A minibinder for a thaumatin-like protein

Our target is a thaumatin-like protein from Malvoideae, with this sequence: MNPLLSPLLFTLLMLSSGPKMYECARVFTIVNYCKETIWPGVTPGDNFNGGGFELKSGQSVVFQAPVGWSGRIWGRTGCKFDKSGTGSCQTADCGNTLKCKASGKTPASLAEFTLSNVDYYDVSLVDGFNLPIAVKPMNGQGNCSSAGCDKDLRQTCPSELAVKGGNGKVIGCRSACDVFNTDEYCCRGTYGNPVICQPTFYSKKFKDACPTAYSYAYDDPTSIFTCSASDYVVTFCSSRNQTVCSYHDHKLVCNAANGLNPWMGSWWTAMLALLLMINLRIFF

Our starting design is a minibinder of 64 residues: MKEVKLTQVPKIVERPDRDPDQKKFIALAEDENGEEYFMFIYINPDETIIHLYDEDANVVSQAQ

This is the structural model for those sequences.
């Protein structure tokens, strides 16, 4: 390697796009397509209105996540808060406060993010379901698949898992692990092995509603995704009528039933700023 | 026998599955032809399990 790269060439590499693209703040758009008001929760939430806010039906809000953010986004339902931000929620309450500093109570649908040179993101129902969530990467490089729900599991939740509100309406669907607490449903003990712990009748119900979400602990290959240098749209209740919506250039774009992704993903981001890579050959 | 190399540092995947004694890592890997795979590494107290999945979510190899 030539350590004598000219100061100008080195300066140009450092200045050509400013910080490496994956080291820039990422834009998150959180959209409420539900018919009801929700109260999103975000941890860590310092850059997301302190981790909690009201979001009325049809509203969206835009945040910038800090560089290297790793965190979770979920939705709370049936909340009431006083002027000091003290109160409670029917589902996914995070300690009786509008601004969350901790995870929501189960059942709670989660969107999970680890932002780096390659982002990992997922929608997880391992802790149950209270709202359909979809995650759509925007302007990223690589696979960048959408994650999450096509349907509302509250409508098809098995009765033994159902959480009902005051009018008998199903407001959440607990995981079988949470309800029955067995090693098989929780993938623990002898089931702490992805070969042994398999989908169950219950996790298959969750997977049917949310085909690209975790339905149980070892649902890895169909449930976690990658994208580089991406912004994200997180949508609640995107499952209605097969419409898929994403946010791009401050505009919500919805595909009719036949969304094709002709975007030519490229690894040019990896070529710009190749971080120290561990080359490990593994024989299988 | 499939030979792959990691293309990035493995990342810890925080556990939604409620097993506090297991750590899960995910990484991207490539074979000699540039085909990309997901590698999942599950570290239990007395074993480590490695799964390799292709883009269609098929298990193409596993090790222990």
């Amino acid at each position: 390697m030539n350590p004598l790269l000219s100061p100008l060439l080195f300066t140009l590499l450092m200045l050509s796009s400013g910080p490496k693209m994956y080291e820039c703040a990422r834009v998150f758009t959180i959209v409420n397509y539900c018919k009801e008001t929700i109260w999103p929760g975000v941890t860590p939430g310092d850059n997301f209105n302190g981790g909690g806010f009201e979001l009325k039906s049809g509203q969206s809000v835009v945040f910038q996540a800090p560089v290297g953010w790793s965190g979770r986004i979920w939705g709370r339902t049936g909340c009431k808060f006083d002027k000091s931000g003290t109160g409670s929620c029917q589902t996914a309450d995070c300690g009786n406060t509008l601004k969350c500093k901790a995870s929501g109570k189960t059942p709670a649908s989660l969107a999970e993010f680890t932002l780096s040179n390659v982002d990992y993101y997922d929608v997880s129902l391992v802790d149950g379901f209270n709202l359909p969530i979809a995650v759509k990467p925007m302007n990223g490089q690589g696979n960048c698949s959408s994650a999450g729900c096509d349907k509302d599991l509250r409508q098809t939740c098995p009765s033994e898992l159902a959480v009902k509100g005051g009018n008998g309406k199903v407001i959440g669907c607990r995981s079988a692990c949470d309800v029955f607490n067995t090693d098989e449903y929780c993938c623990r003990g002898t089931y702490g092995n992805p070969v042994i712990c398999q989908p169950t009748f219950y996790s298959k119900k969750f997977k049917d509603a949310c085909p690209t979400a975790y339905s149980y602990a070892y649902d890895d290959p169909t449930s976690i995704f990658t994208c580089s240098a991406s912004d994200y749209v997180v949508t609640f209740c995107s499952s209605r009528n097969q419409t898929v919506c994403s946010y791009h250039d401050h505009k919500l774009v919805c595909n009719a039933a036949n969304g094709l992704n002709p975007w030519m993903g490229s690894w040019w981001t990896a070529m710009l700023a190749l971080l120290l890579m561990i080359n490990l050959r593994i024989f299988f | 026998m499939k030979e792959v190399k990691l293309t990035q540092v493995p990342k810890i995947v925080e556990r939604p599955d409620r097993d506090p004694d297991q750590k899960k890592f995910i990484a991207l890997a490539e074979d000699e032809n540039g085909e990309e795979y997901f590698m999942f590494i599950y570290i239990n107290p007395d074993e480590t399990i490695i799964h390799l999945y292709d883009e269609d979510a098929n298990v193409v190899s596993q090790a222990q």

Nothing here is measured in an experiment; the structures and the effects on binding are all computed predictions.

Let's look at the site. The target's strands present Thr114, Tyr120, Asp122 and Thr226, its loops add Pro194, Tyr218 and Ile224, and a helical stretch carries Asp220 and Pro221. It is a mixed surface, with acids set among rings and other nonpolar groups. The binder meets it largely with side chains from its own strands, and in the starting model it also touches the target's C-terminal tail. We compare each mutation with the parent, meaning the best design so far.

The first trial is Y42K, and here's the deal: it is predicted to bind the target worse. On the binder's third strand, Tyr42 lies against the target's Pro194 and Tyr218 and hydrogen-bonds to Asp220. Lysine could in principle pair with that acid, but the variant cannot be placed reliably on the target. A positive charge is apparently no substitute for the ring and its hydroxyl, and we keep the tyrosine.

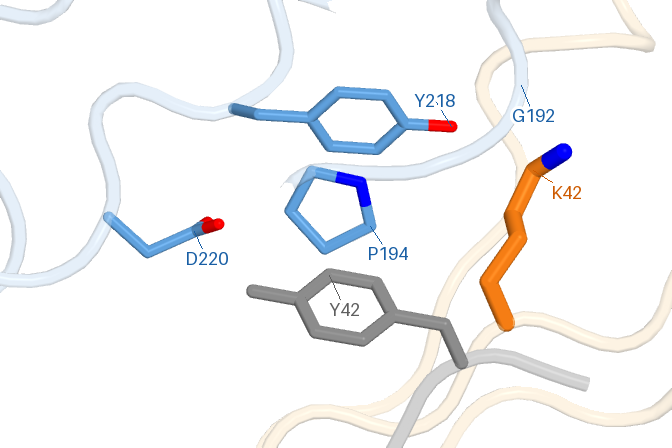
Y42K beside target Gly192, Pro194, Tyr218 and Asp220, with the old side chain in gray, the new one in orange and target residues in blue. Each close-up shows one of several predicted models, with close polar atoms joined by dashes; the text goes by what most predictions agree on, which may be fewer bonds.

Next is K11L, which neither helps nor hurts predicted binding. In this binder loop, lysine and leucine both rest on the target's Tyr120, so either hydrocarbon chain may serve. Elsewhere, binder Arg15 gains packing against target Glu112, while binder Lys24 loses its packing against target Asp220. The parent stays.

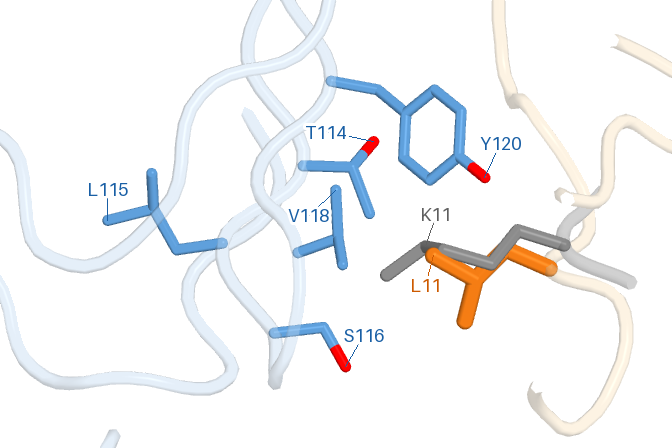
K11L with target Thr114, Ser116, Val118 and Tyr120.

With V9I, binding is expected to stay level with the parent. Val9, on the binder's first strand, only grazes the target's Leu276, and isoleucine makes no lasting contact. The extra carbon seems to have nothing to fill, and we leave it behind.

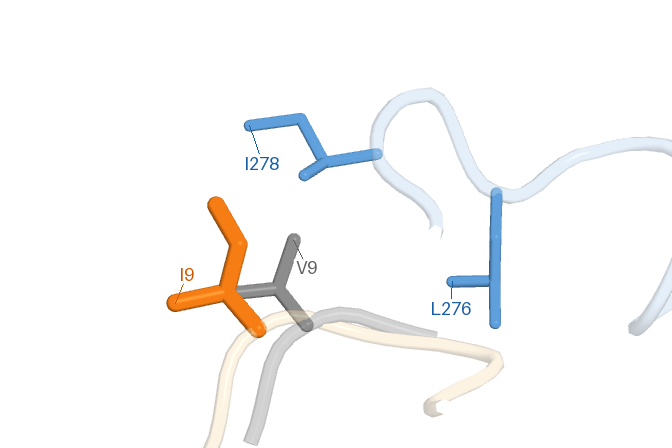
V9I with target Leu276 and Ile278.

One would expect the E3R variant to bind about as tightly as the parent. The binder's loop residue Glu3 forms a salt bridge with Arg281 in the target's tail. Reversing the charge removes that contact, the binder shifts, and its Lys24 stops packing on target Asp220. I take the level result to mean that the bridge to the tail contributes little. Glu3 remains.

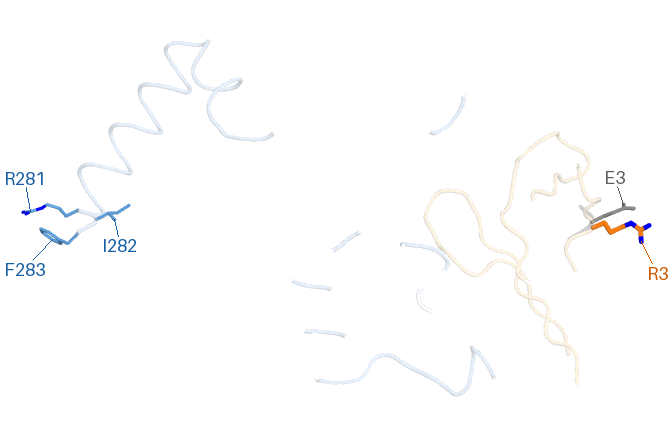
E3R with target Arg281, Ile282 and Phe283.

Predicted binding strength for V4I seems level with the parent. The binder's Val4, in the same loop, brushes target Leu280, Arg281 and Ile282, whereas isoleucine finds no steady partner. The pose moves and binder Lys24 again loses its packing. This too suggests that the tail offers little grip, and the parent is unchanged.

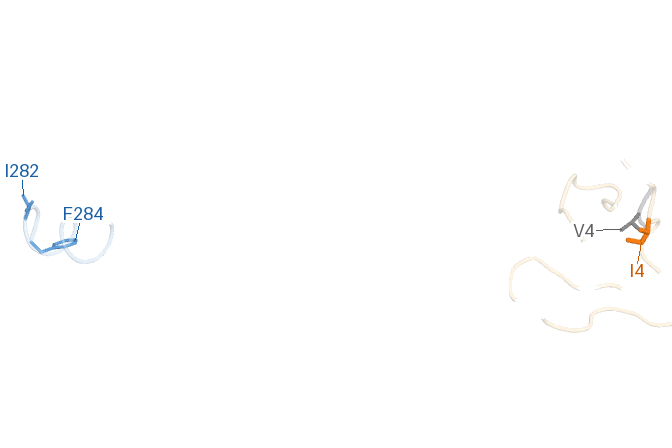
V4I with target Ile282 and Phe284.

Here's the story with H51Y: it is predicted to bind about the same. His51, on the binder's fourth strand, sits against the target's Pro194. The longer tyrosine keeps that contact, reaches target Val195 and hydrogen-bonds to its backbone. But the binder shifts, and its Lys24 loses both a hydrogen bond to target Ala217 and packing on Asp220. The gains and losses may cancel, and we stay with histidine.

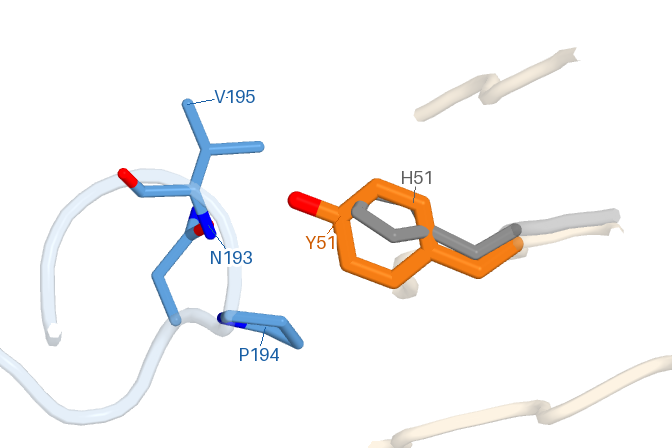
H51Y with target Asn193, Pro194 and Val195.

Now we evaluate P10S, which helps predicted binding by a large margin. Pro10, in a binder loop, has no steady target contact, and serine only skims the target's Tyr120. The pose changes, however. Binder Val13 now packs against target Thr114, and binder Glu47 hydrogen-bonds to target Asn193, while the binder's Lys11 and Lys24 give up packing on Tyr120 and Asp220 respectively. Proline restricts the backbone, so removing it plausibly lets the loop settle into a better fit. This variant becomes the parent.

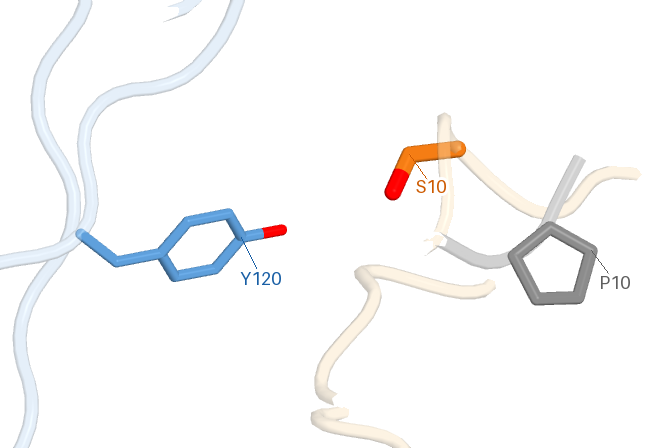
P10S with target Tyr120, the old binder laid onto the new pose.

With Q64N, binding is expected to stay level with this new parent. The binder's C-terminal Gln64 has only a glancing contact with target Asn193, and the shorter asparagine has none that persists. There seems little to lose here, and we keep glutamine.

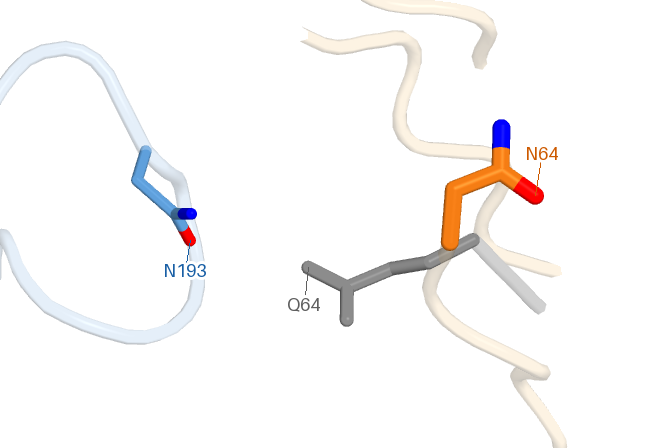
Q64N with target Asn193.

One would expect P16E to bind just as tightly as the parent. The binder's loop residue Pro16 hardly reaches the target's Arg72, while glutamate forms a salt bridge with it. Why no gain? Perhaps the pairing only repays the cost of drawing both charges away from water. The mutation is not carried forward.

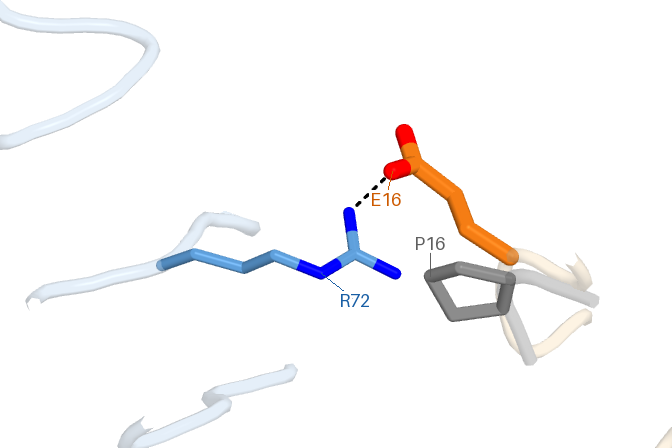
P16E with target Arg72.

Computed binding strength for L28F looks far lower than for the parent. Leu28, on the binder's second strand, nestles among the target's Val118, Tyr120 and Thr226. With phenylalanine, no dependable binding pose emerges. Both side chains are hydrophobic, so the likely trouble is a broad, rigid ring in a space that suits leucine. Leu28 stays.

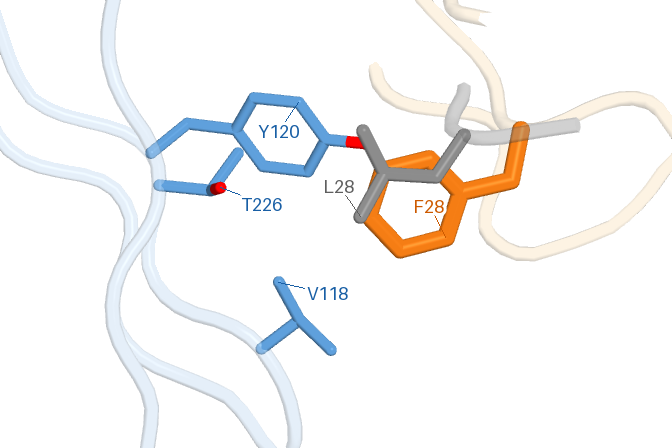
L28F with target Val118, Tyr120 and Thr226.

So here's the deal with Y42N: it is predicted to bind far worse. Asparagine hydrogen-bonds to the target's Tyr218, but gives up the tyrosine's packing on Pro194 and Tyr218 and its bond to Asp220. As the pose shifts, binder Tyr53 takes up Asp220 and binder Arg15 bonds to target Tyr214, while binder Gln22 lets go of target Gly192 and Tyr218. Together with the lysine result, this suggests that position 42 needs more than a polar tip. We retain Tyr42.

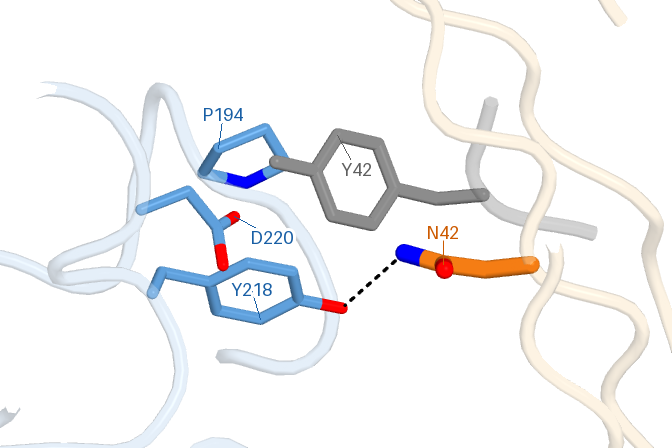
Y42N with target Pro194, Tyr218 and Asp220.

We turn to V13D, which hurts predicted binding badly. In its loop, the binder's Val13 covers target Thr114 and Tyr120. Aspartate loses that packing and is left with a bond from its backbone to target Arg72. The binder moves, and its Arg15 and Arg18 lose packing on target Ile224 and Asp127 respectively. A charged group is probably costly to bury where valine sits, and the parent stands.

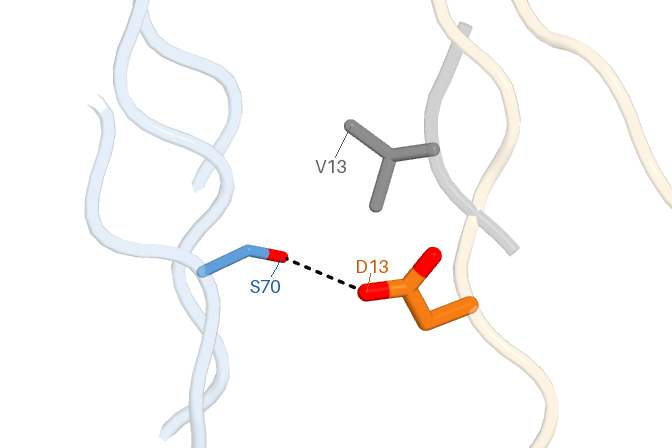
V13D with target Ser70, the old binder laid onto the new pose.

For R15Q, binding is expected to remain level with the parent. The binder's loop residue Arg15 forms a salt bridge with target Asp122 and leans on Ile224; glutamine instead hydrogen-bonds to target Thr114. Binder Lys24 switches its hydrogen bond from target Ala217 to Tyr214, and the binder's Gln22 and Glu47 lose some contact. The position seems to accept another polar arrangement, but without an advantage, so arginine stays.

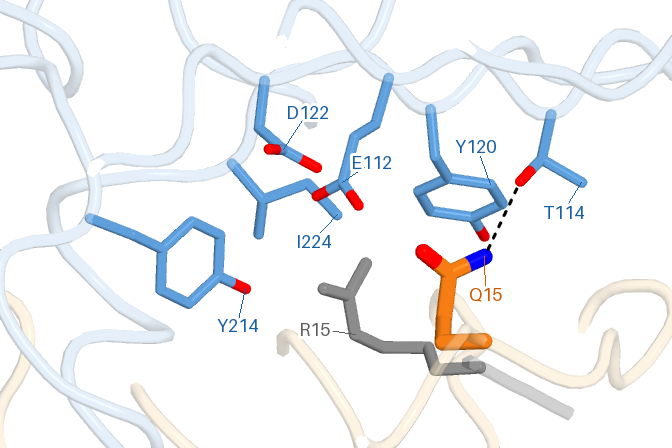
R15Q with target Thr114, Tyr120, Asp122, Tyr214 and Ile224.

One would expect A27V to bind much more weakly than the parent. On the binder's second strand, alanine and valine alike make only faint contact with target Tyr120, so the contacts don't explain this result. The branched side chain might crowd the binder's own fold, though that is a guess. We keep Ala27.

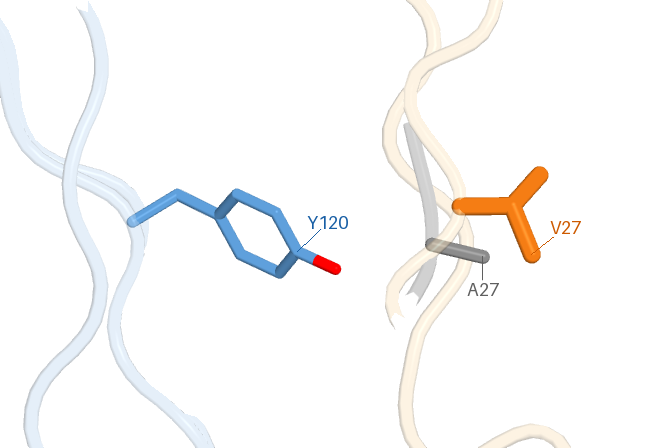
A27V with target Tyr120.

Predicted binding strength for I26V seems higher than for the parent. Ile26, next door on that binder strand, touches the target's Tyr120 and Ile224, and the smaller valine keeps only Tyr120. Meanwhile binder Arg15 gains packing on Tyr120, and binder Pro16 on target Glu112. Trimming the side chain may give that loop room to close in. This is our new parent, carrying P10S+I26V.

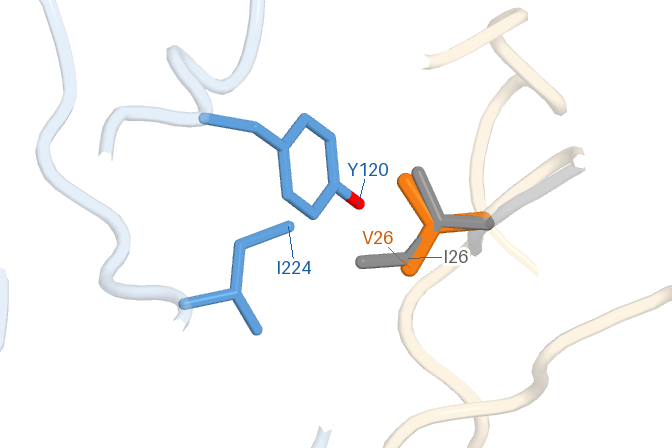
I26V with target Tyr120 and Ile224.

Here's how D17M comes out: it is predicted to bind better. The binder's loop residue Asp17 has no steady partner, whereas methionine lies against the target's Tyr218. Binder Lys24 regains packing on target Asp220. Binder Gln22 moves its hydrogen bond from the backbone of target Gly192 to that of Cys187, and stops packing on Tyr218. A flexible nonpolar chain suits an aromatic face, and shedding a negative charge near an acidic surface may also help. The mutation joins the parent.

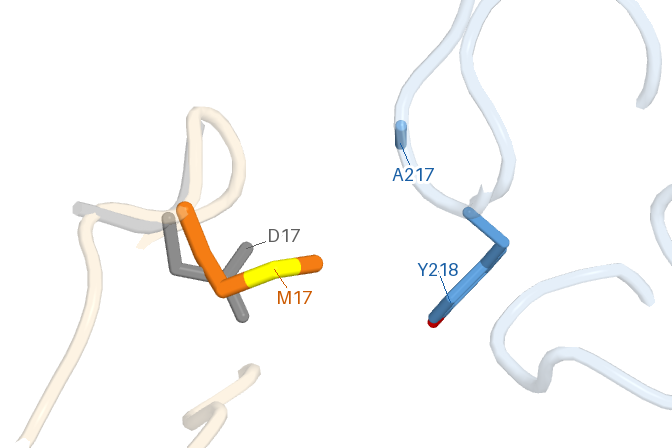
D17M with target Ala217 and Tyr218.

We evaluate K24G, which hurts predicted binding severely. From the binder's second strand, Lys24 hydrogen-bonds to the backbone of target Ala217 and lies against Asp220 in a salt bridge. Glycine offers none of this. The pose shifts, and binder Arg15 loses its hold on target Thr114 and Tyr120, despite new hydrogen bonds from the binder's Lys11 and Gln22. The missing charge pair is a likely cause, although glycine may also loosen the strand. Lys24 stays.

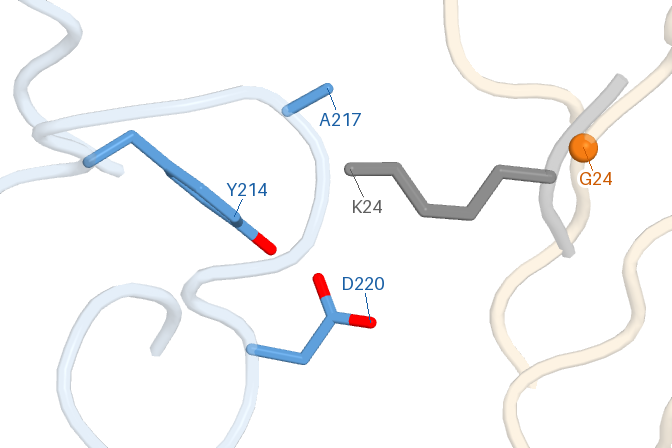
K24G with target Tyr214, Ala217 and Asp220.

The best design of the series, then, is P10S+D17M+I26V, predicted to bind far better than the start, and its interface is modelled with confidence.

Here is its sequence: MKEVKLTQVSKIVERPMRDPDQKKFVALAEDENGEEYFMFIYINPDETIIHLYDEDANVVSQAQ

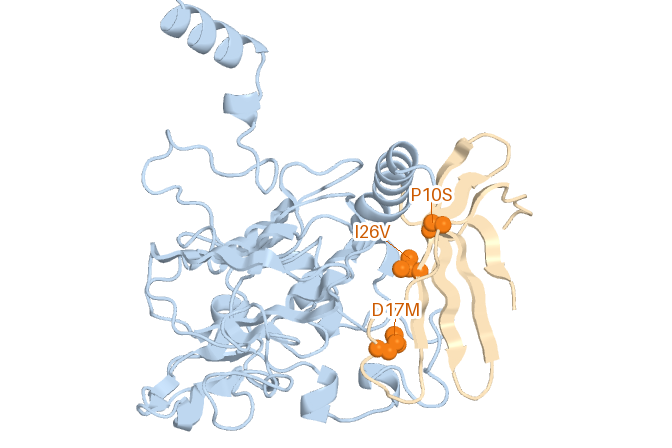
The whole final complex, with the target in pale blue, the binder in pale orange and the side chains that differ from the start as orange spheres.

So what does this target want from a binder? Around its Tyr120, the predictions favor nonpolar side chains of modest size: the binder's Val13, Val26 and Leu28, with a small alanine at 27. Around its Tyr218 and Asp220, they favor binder Tyr42 for packing and hydrogen bonding together, Lys24 for a complementary charge, and Met17 against the ring of Tyr218. In the binder's loop, they prefer serine to proline at position 10.

The final model fills out the interface with binder Phe38 and Phe40 on target Ile224, binder Ile49 and His51 on target Pro194, and binder Tyr53 on target Pro221. The binder's Arg15 and Arg18 meet the target's acids, although glutamine does about as well at 15. Most of these supporting positions go untested here.

The predictions warn against extra bulk at binder positions 27 and 28, an acid at 13, stripping the side chain from 24, and trading the ring at 42 for lysine or asparagine. They show little reward for adjusting contacts with the target's tail or adding a polar contact at 16 or 51. What they favor is a close, uncrowded fit around the target's Tyr120 and Tyr218, with well-placed partners for Asp220.